Designing a minibinder for a chitobiose-specific EIIA protein

The target is the PTS system N,N'-diacetylchitobiose-specific EIIA component.

Target sequence: MDLEEQVMGIIINAGQSRSLCYEALRHAKNGQFTEAEGLMKEAQEFANQAHLVQTKLIEADEGSGKTKMTLVMVHAQDHLMTSMLAKELVTELIELHKRIA

Starting binder sequence: GPADRRFVSFVLREGGSLSLDEAKAAREEVVRIGKRALAEDDPDEVYIRQIQVAAFLLSDVIDGHLLAQL

Backbone model:
Amino acid sequence: MDLEEQVMGIIINAGQSRSLCYEALRHAKNGQFTEAEGLMKEAQEFANQAHLVQTKLIEADEGSGKTKMTLVMVHAQDHLMTSMLAKELVTELIELHKRIA
Amino acid sequence: GPADRRFVSFVLREGGSLSLDEAKAAREEVVRIGKRALAEDDPDEVYIRQIQVAAFLLSDVIDGHLLAQL
């Protein structure tokens, strides 16, 4: 059950992070940069939690391939990666909106 | 419990039609349902995976709405 709890942790934290990134960008497009920065800080915290869980899974697998993979688990990895990319890109887009405001 | 399972089934069937506010609230409820299901003495793995799928669906629905508003 530790595996299912870990996968749930990735899903929830990555999903929340990605949603917060998009919320932050909307605020930045409206010139609300303090709000955008606060939401990106929250997004980073959720992204960190999801990444820590992923790191633990990799360590527990020991590179041996012993971890049972399900499609749900693979898709959780997709949400983690897209949340990290969204955070990186939205950080730059917010900075751009600040410069052109 | 039975109400939790009905809610997960509802999300799996109808989650794609939820508004932004409804999907956000549903994702919060799915998180609580997941915590309860994981806390069971003998957790039902199939049910846990259904909860996980519901969470994925709601995240995509939420983000779809947010992206449409940009």

All structures and binding outcomes here are computed predictions, not laboratory measurements.

The starting binder is the first baseline. On its helix 3, D63 forms a salt bridge with target R18 and a hydrogen bond with S19, while L66 rests against target S19, Y22 and E23. What follows from D to H at position 63 and L to V at position 66?

Prediction: Predicted affinity falls sharply, and the baseline stays. No reliable bound arrangement emerges. Losing the charge that pairs with R18, shortening the leucine, or both could be responsible.

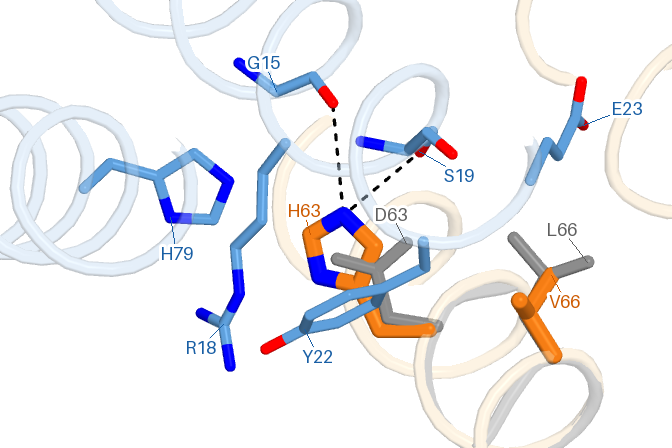
D to H at position 63 and L to V at position 66, with old side chains gray, new ones orange and target residues, including R18, S19 and Y22, blue. Dashes in these pictures mark polar contacts in a single prediction; the text goes by what most predictions agree on, which may be fewer bonds.

Binder V31, on helix 2, touches target I12, and binder L70, at the chain's end, touches target L25 and R26. How does a design fare with V to W at position 31 and L to Y at position 70?

Prediction: There is a large fall in predicted affinity, so neither replacement is kept. W31 adds target M8, while Y70 meets target L25 and hydrogen-bonds to K29 and H97. These added contacts do not explain the result, though tryptophan may crowd the interface.

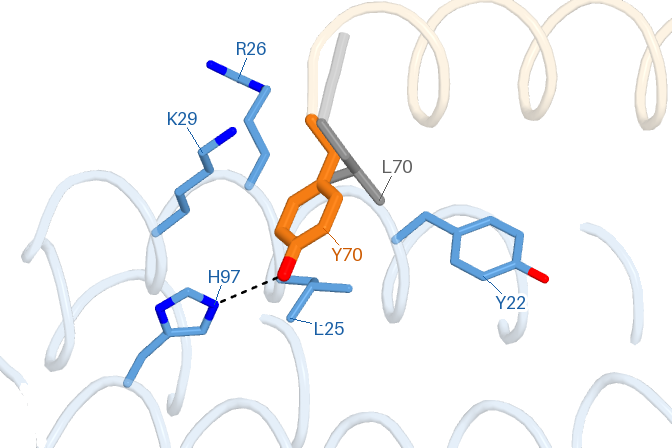
L to Y at position 70, near target L25, R26, K29 and H97.

Binder G34 on helix 2 only grazes target M8, as I62 on helix 3 does target S19. What comes of G to Y at position 34 and I to H at position 62?

Prediction: Predicted affinity falls steeply, and the baseline stands. Y34 lies against M8 and hydrogen-bonds to the target backbone at E4 and E5, and H62 bonds to S19. However, binder K24 loses its salt bridge to target E23, and binder I51 leaves M8. The added bulk may shift the binder.

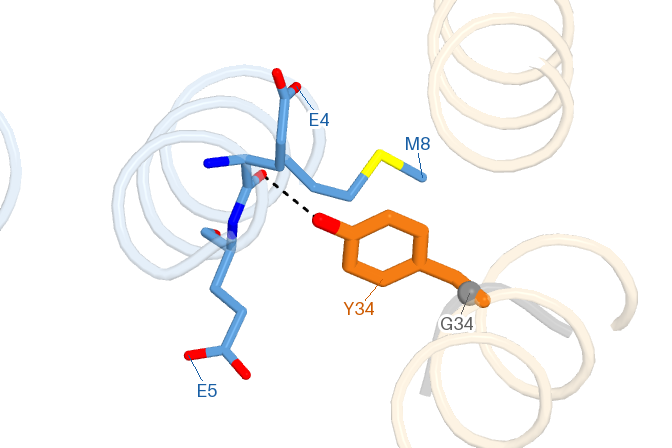
G to Y at position 34, beside target E4, E5 and M8.

Binder L38 on helix 2 contacts target M1, E5 and M8, and R49 on helix 3 makes a salt bridge to target E4. What is the effect of L to Y at position 38 and R to N at position 49?

Prediction: The design is dropped, as predicted affinity falls far. Y38 contacts E4, E5 and M8, but neutral N49 merely brushes target V72. Binder R27 also loses hydrogen bonds to target G15 and S19. These lost polar links plausibly contribute.

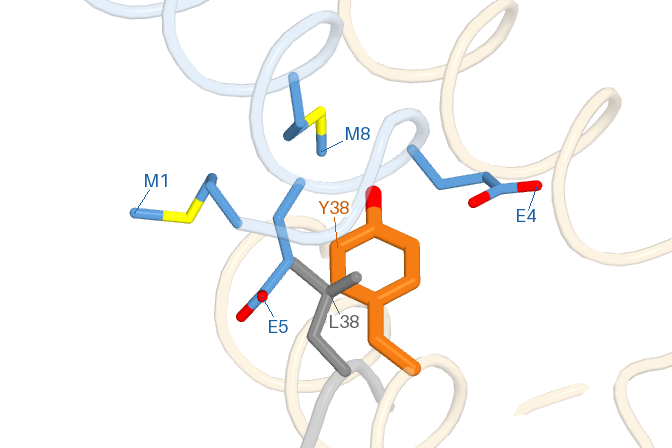
L to Y at position 38, with target M1, E4, E5 and M8.

From helix 2, binder R27 hydrogen-bonds to target Q16, S19 and the G15 backbone. Binder L66 lies on target S19, Y22 and E23. What happens with R to V at position 27 and L to F at position 66?

Prediction: Predicted affinity falls greatly, leaving the baseline unchanged. The binder cannot be placed with confidence. Valine's side chain cannot supply arginine's hydrogen bonds, and the rigid phenyl ring may also fit poorly.

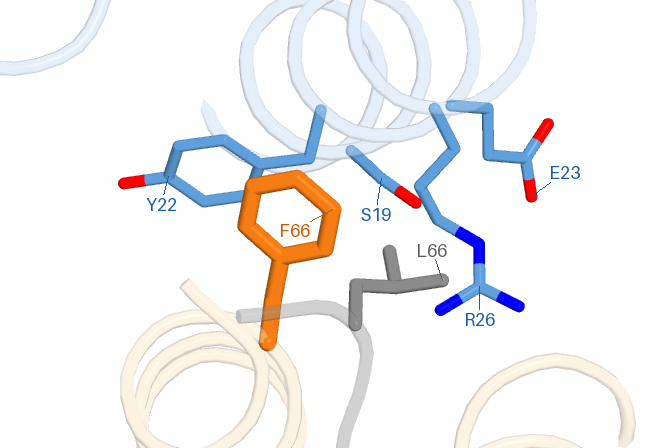
L to F at position 66, near target S19, Y22, E23 and R26.

Binder P43, in a loop, touches target M1. On helix 3, Q52 hydrogen-bonds to target E4 and nestles among M8, I11 and V72. How does binding respond to P to N at position 43 and Q to F at position 52?

Prediction: A steep fall in predicted affinity rules the pair out, and no dependable complex is modelled. Phenylalanine might suit the nonpolar neighbors, but it gives up the bonds to E4. Removing proline could also loosen the loop.

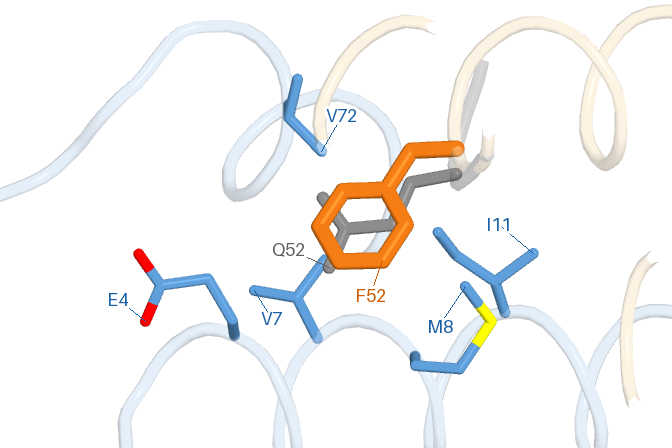
Q to F at position 52, among target E4, M8, I11 and V72.

Binder V31 contacts target I12, while E45 on helix 3 touches target M1 and sits near the similarly charged E4. What results from V to A at position 31 and E to P at position 45?

Prediction: Predicted affinity rises, and this design becomes the baseline. A31 still reaches I12, and P45 has no lasting target contact. Binder R49 now touches target V72, while Q52 loses target M8 and its bond to the E4 backbone. Relief of charge repulsion or an easier fit at I12 could explain the gain.

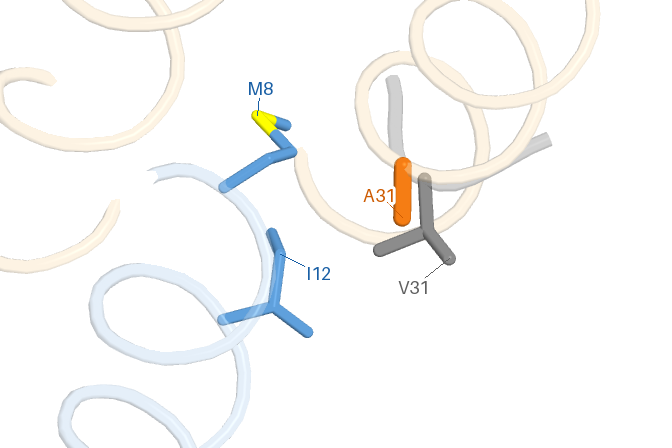
V to A at position 31, beside target M8 and I12.

Binder F56, on helix 3, covers target I11, V72, H75, A76 and H79, and binder D63 pairs with target R18. Where do F to H at position 56 and D to T at position 63 lead?

Prediction: Predicted affinity falls far below the baseline, which is retained. With no trustworthy bound structure, the cause is uncertain, but a more polar ring and a missing negative charge could both hurt.

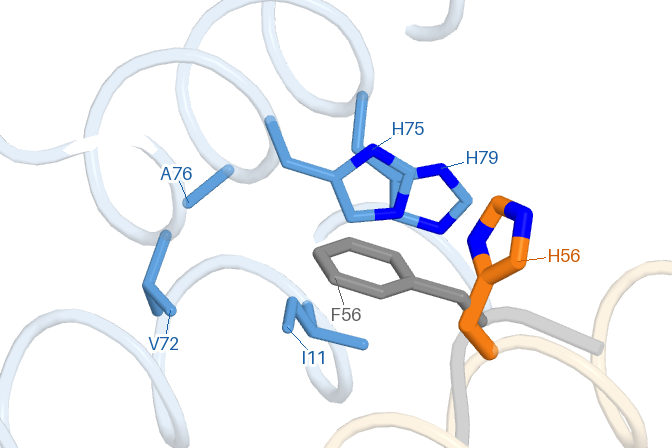
F to H at position 56, facing target I11, V72, H75, A76 and H79.

On helix 3, binder I51 touches target M8, and F56 fills the patch around target I11, V72 and H75. What do I to W at position 51 and F to M at position 56 do?

Prediction: Predicted affinity falls, and neither is carried forward. W51 keeps M8, and M56 keeps the patch except V72. Binder K35 and L38 gain contact with M8, but R49 loses its salt bridge to target E4, which may outweigh the extra packing.

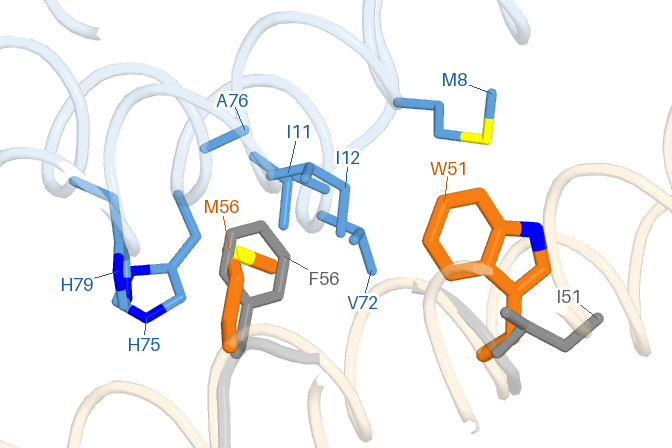
I to W at position 51 and F to M at position 56, near target M8, I11, H75 and H79.

Binder A31 touches target I12, while binder R49 pairs with target E4 and leans on V72. What follows A to L at position 31 and R to K at position 49?

Prediction: The baseline holds, because predicted affinity falls sharply. L31 still touches I12, and K49 keeps the salt bridge but loses V72. Leucine may be too bulky here, or lysine may match arginine's charge without replacing its shape.

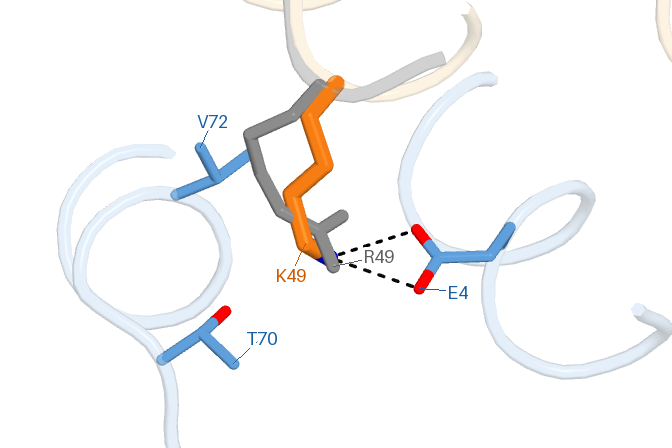
R to K at position 49, with target E4, T70 and V72.

Binder L38 now contacts target M1, E4 and E5, and binder L66 contacts target S19, Y22 and E23. How do L to V at position 38 and L to N at position 66 affect the design?

Prediction: Predicted affinity falls heavily, and both leucines stay. The binder finds no convincing placement. Shortening one leucine and making the other polar probably weakens packing at both ends of the interface.

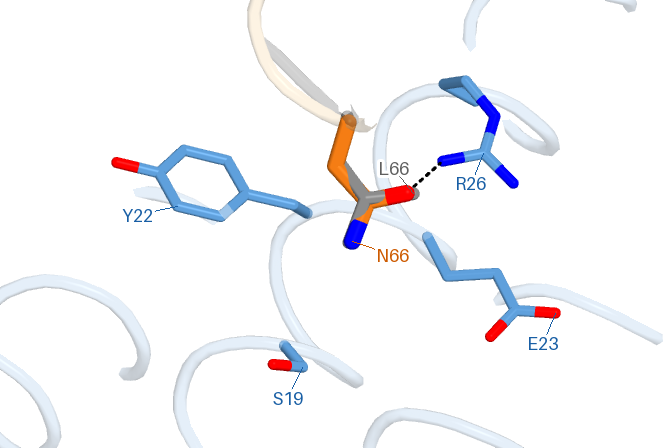
L to N at position 66, beside target S19, Y22, E23 and R26.

Binder I51 rests on target M8, and S59, midway along helix 3, only skims target G15, R18 and H79. What happens with I to V at position 51 and S to N at position 59?

Prediction: A rise in predicted affinity makes this the new baseline. V51 retains M8. N59 fits against G15 and H79 and hydrogen-bonds to H79 and the backbone of target I11. Its longer amide seems to span a gap that serine leaves open, although the valine may contribute too.

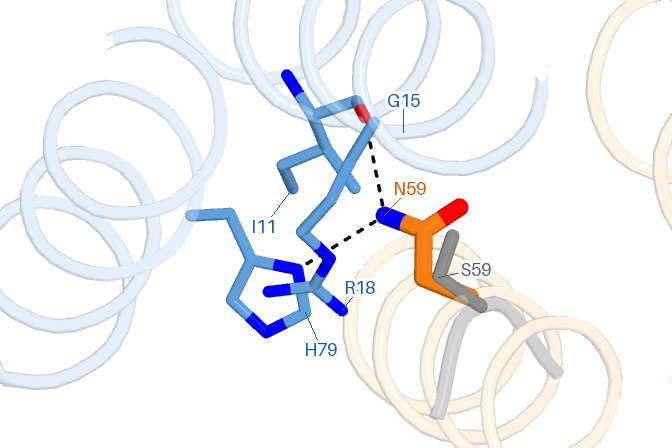
S to N at position 59, among target I11, G15, R18 and H79.

Binder I48, on helix 3, lies against target E4, and binder D63 engages target R18, S19 and Y22. What comes of I to H at position 48 and D to Q at position 63?

Prediction: Predicted affinity falls steeply, and the design is set aside. H48 hardly reaches E4. Q63 hydrogen-bonds to R18 but lacks the salt bridge and the S19 bond, and binder D60 loses its own salt bridge to R18. A neutral amide appears a poor substitute for negative charge here.

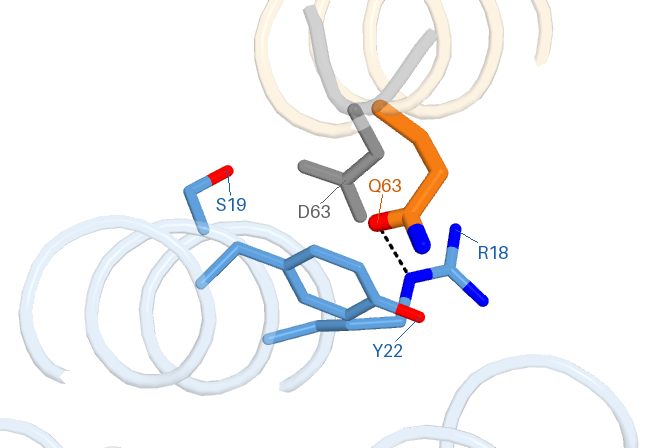
D to Q at position 63, near target R18, S19 and Y22.

Binder P45 has no steady partner, while binder F56 contacts target I11, V72, H75, A76 and H79. How does a design with P to T at position 45 and F to L at position 56 compare?

Prediction: Predicted affinity rises, and both replacements join the baseline. T45 touches target E4, and L56 keeps I11, H75 and H79. Binder R49 again leans on E4, and Q52 regains its bond to the E4 backbone and adds target V7. Closer seating around E4 may be the benefit, though neither replacement can be credited alone.

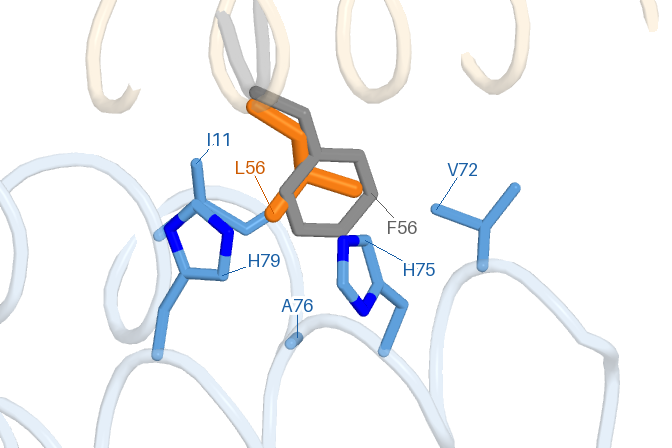
F to L at position 56, facing target I11, V72, H75, A76 and H79.

Binder L38 touches target M1, E4 and E5, and binder L56 touches target I11, H75 and H79. What results from L to V at position 38 and L to I at position 56?

Prediction: Predicted affinity falls, so the baseline remains. I56 keeps the same partners, but V38 reaches only E5, and binder P43 loses M1. The likely cost is thinner packing at the start of the target chain.

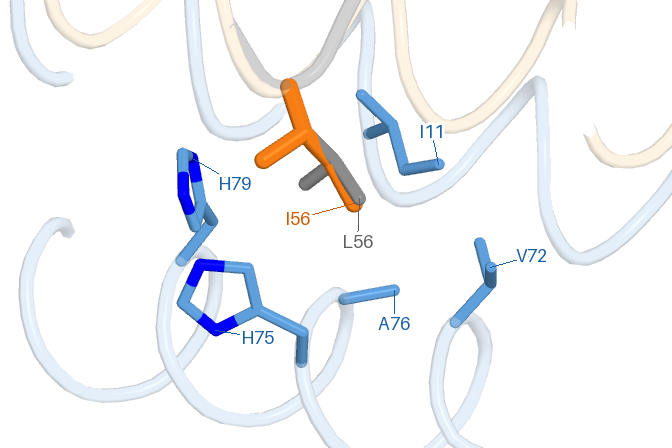
L to I at position 56, near target I11, H75 and H79.

Binder A31 contacts target I12, and binder I48 contacts target E4. What is the effect of A to L at position 31 and I to V at position 48?

Prediction: Neither is adopted, as predicted affinity falls. Both new residues keep the old partners, so the contacts offer no explanation. Crowding at position 31 remains a possibility.

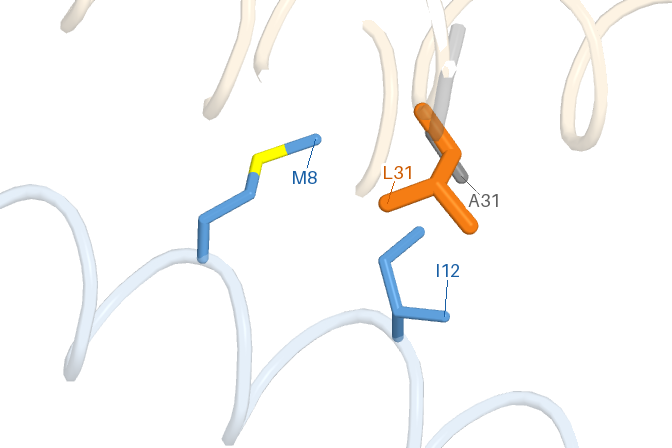
A to L at position 31, beside target M8 and I12.

Binder R27 hydrogen-bonds to target G15, Q16 and S19, and one turn away A31 meets target I12. Where do R to Y at position 27 and A to F at position 31 lead?

Prediction: Predicted affinity falls sharply, with no credible binding arrangement, and the baseline is kept. The aromatic rings probably disrupt the hydrogen bonding and overfill the space between the helices.

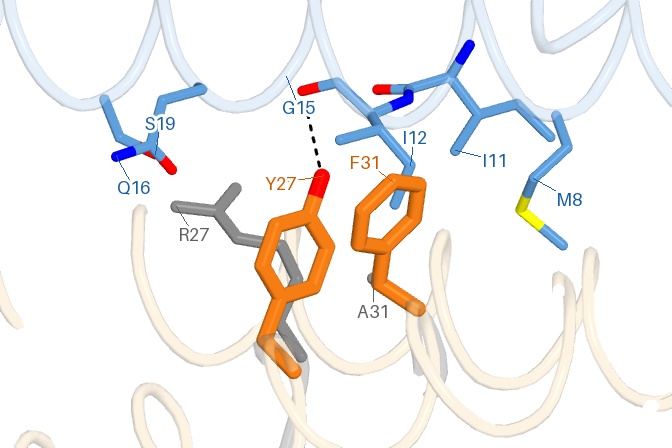
R to Y at position 27 and A to F at position 31, near target I12, G15, Q16 and S19.

Binder A31 sits on target I12, and binder L56 on target I11, H75 and H79. How does binding respond to A to E at position 31 and L to K at position 56?

Prediction: A large fall in predicted affinity leaves the baseline in place. E31 still touches I12, but K56 loses I11. Binder N59 loses its bond to H79, and binder D60 its salt bridge to target R18. Burying charges beside nonpolar isoleucines is probably costly.

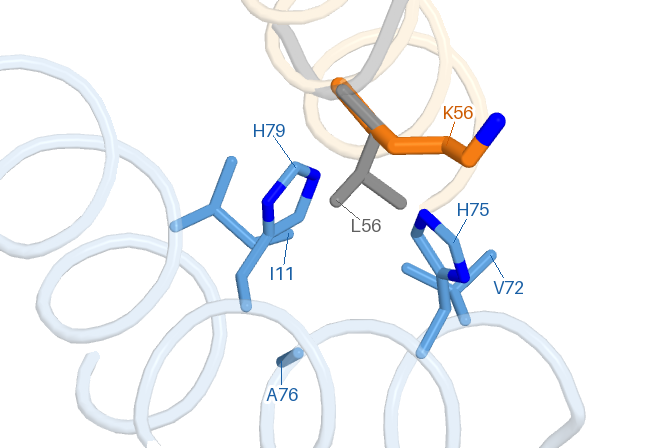
L to K at position 56, among target I11, H75 and H79.

The best design overall carries V to A at position 31, E to T at position 45, I to V at position 51, F to L at position 56 and S to N at position 59. Its predicted affinity rises far above that of the start, and its interface is modelled with confidence.

Final binder sequence: GPADRRFVSFVLREGGSLSLDEAKAAREEVARIGKRALAEDDPDTVYIRQVQVAALLLNDVIDGHLLAQL

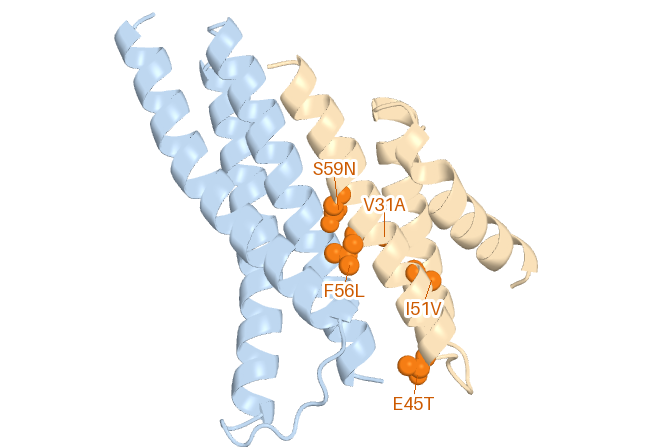
The final complex, with the target pale blue, the binder pale orange and side chains that differ from the start as orange spheres.

The predictions favor a binder with polar anchors along helices 2 and 3: R27 bonding to target G15, Q16 and S19; R49 and Q52 holding target E4; N59 linking target I11 and H79; K24 pairing with target E23; and acidic D60 and D63 facing target R18.

Around these, they favor modest side chains: alanine at binder position 31 against target I12, valine at 51 against target M8, uncharged threonine at 45 beside target E4, and leucines at 38, 56 and 66 against target M1, I11 and Y22, respectively. Because replacements come in pairs, each preference is an inference. The patterns to avoid are added bulk at binder positions 31 and 34, polar or charged residues at 56, shortened leucines at 38 and 66, and extra contacts gained at the expense of the salt bridges.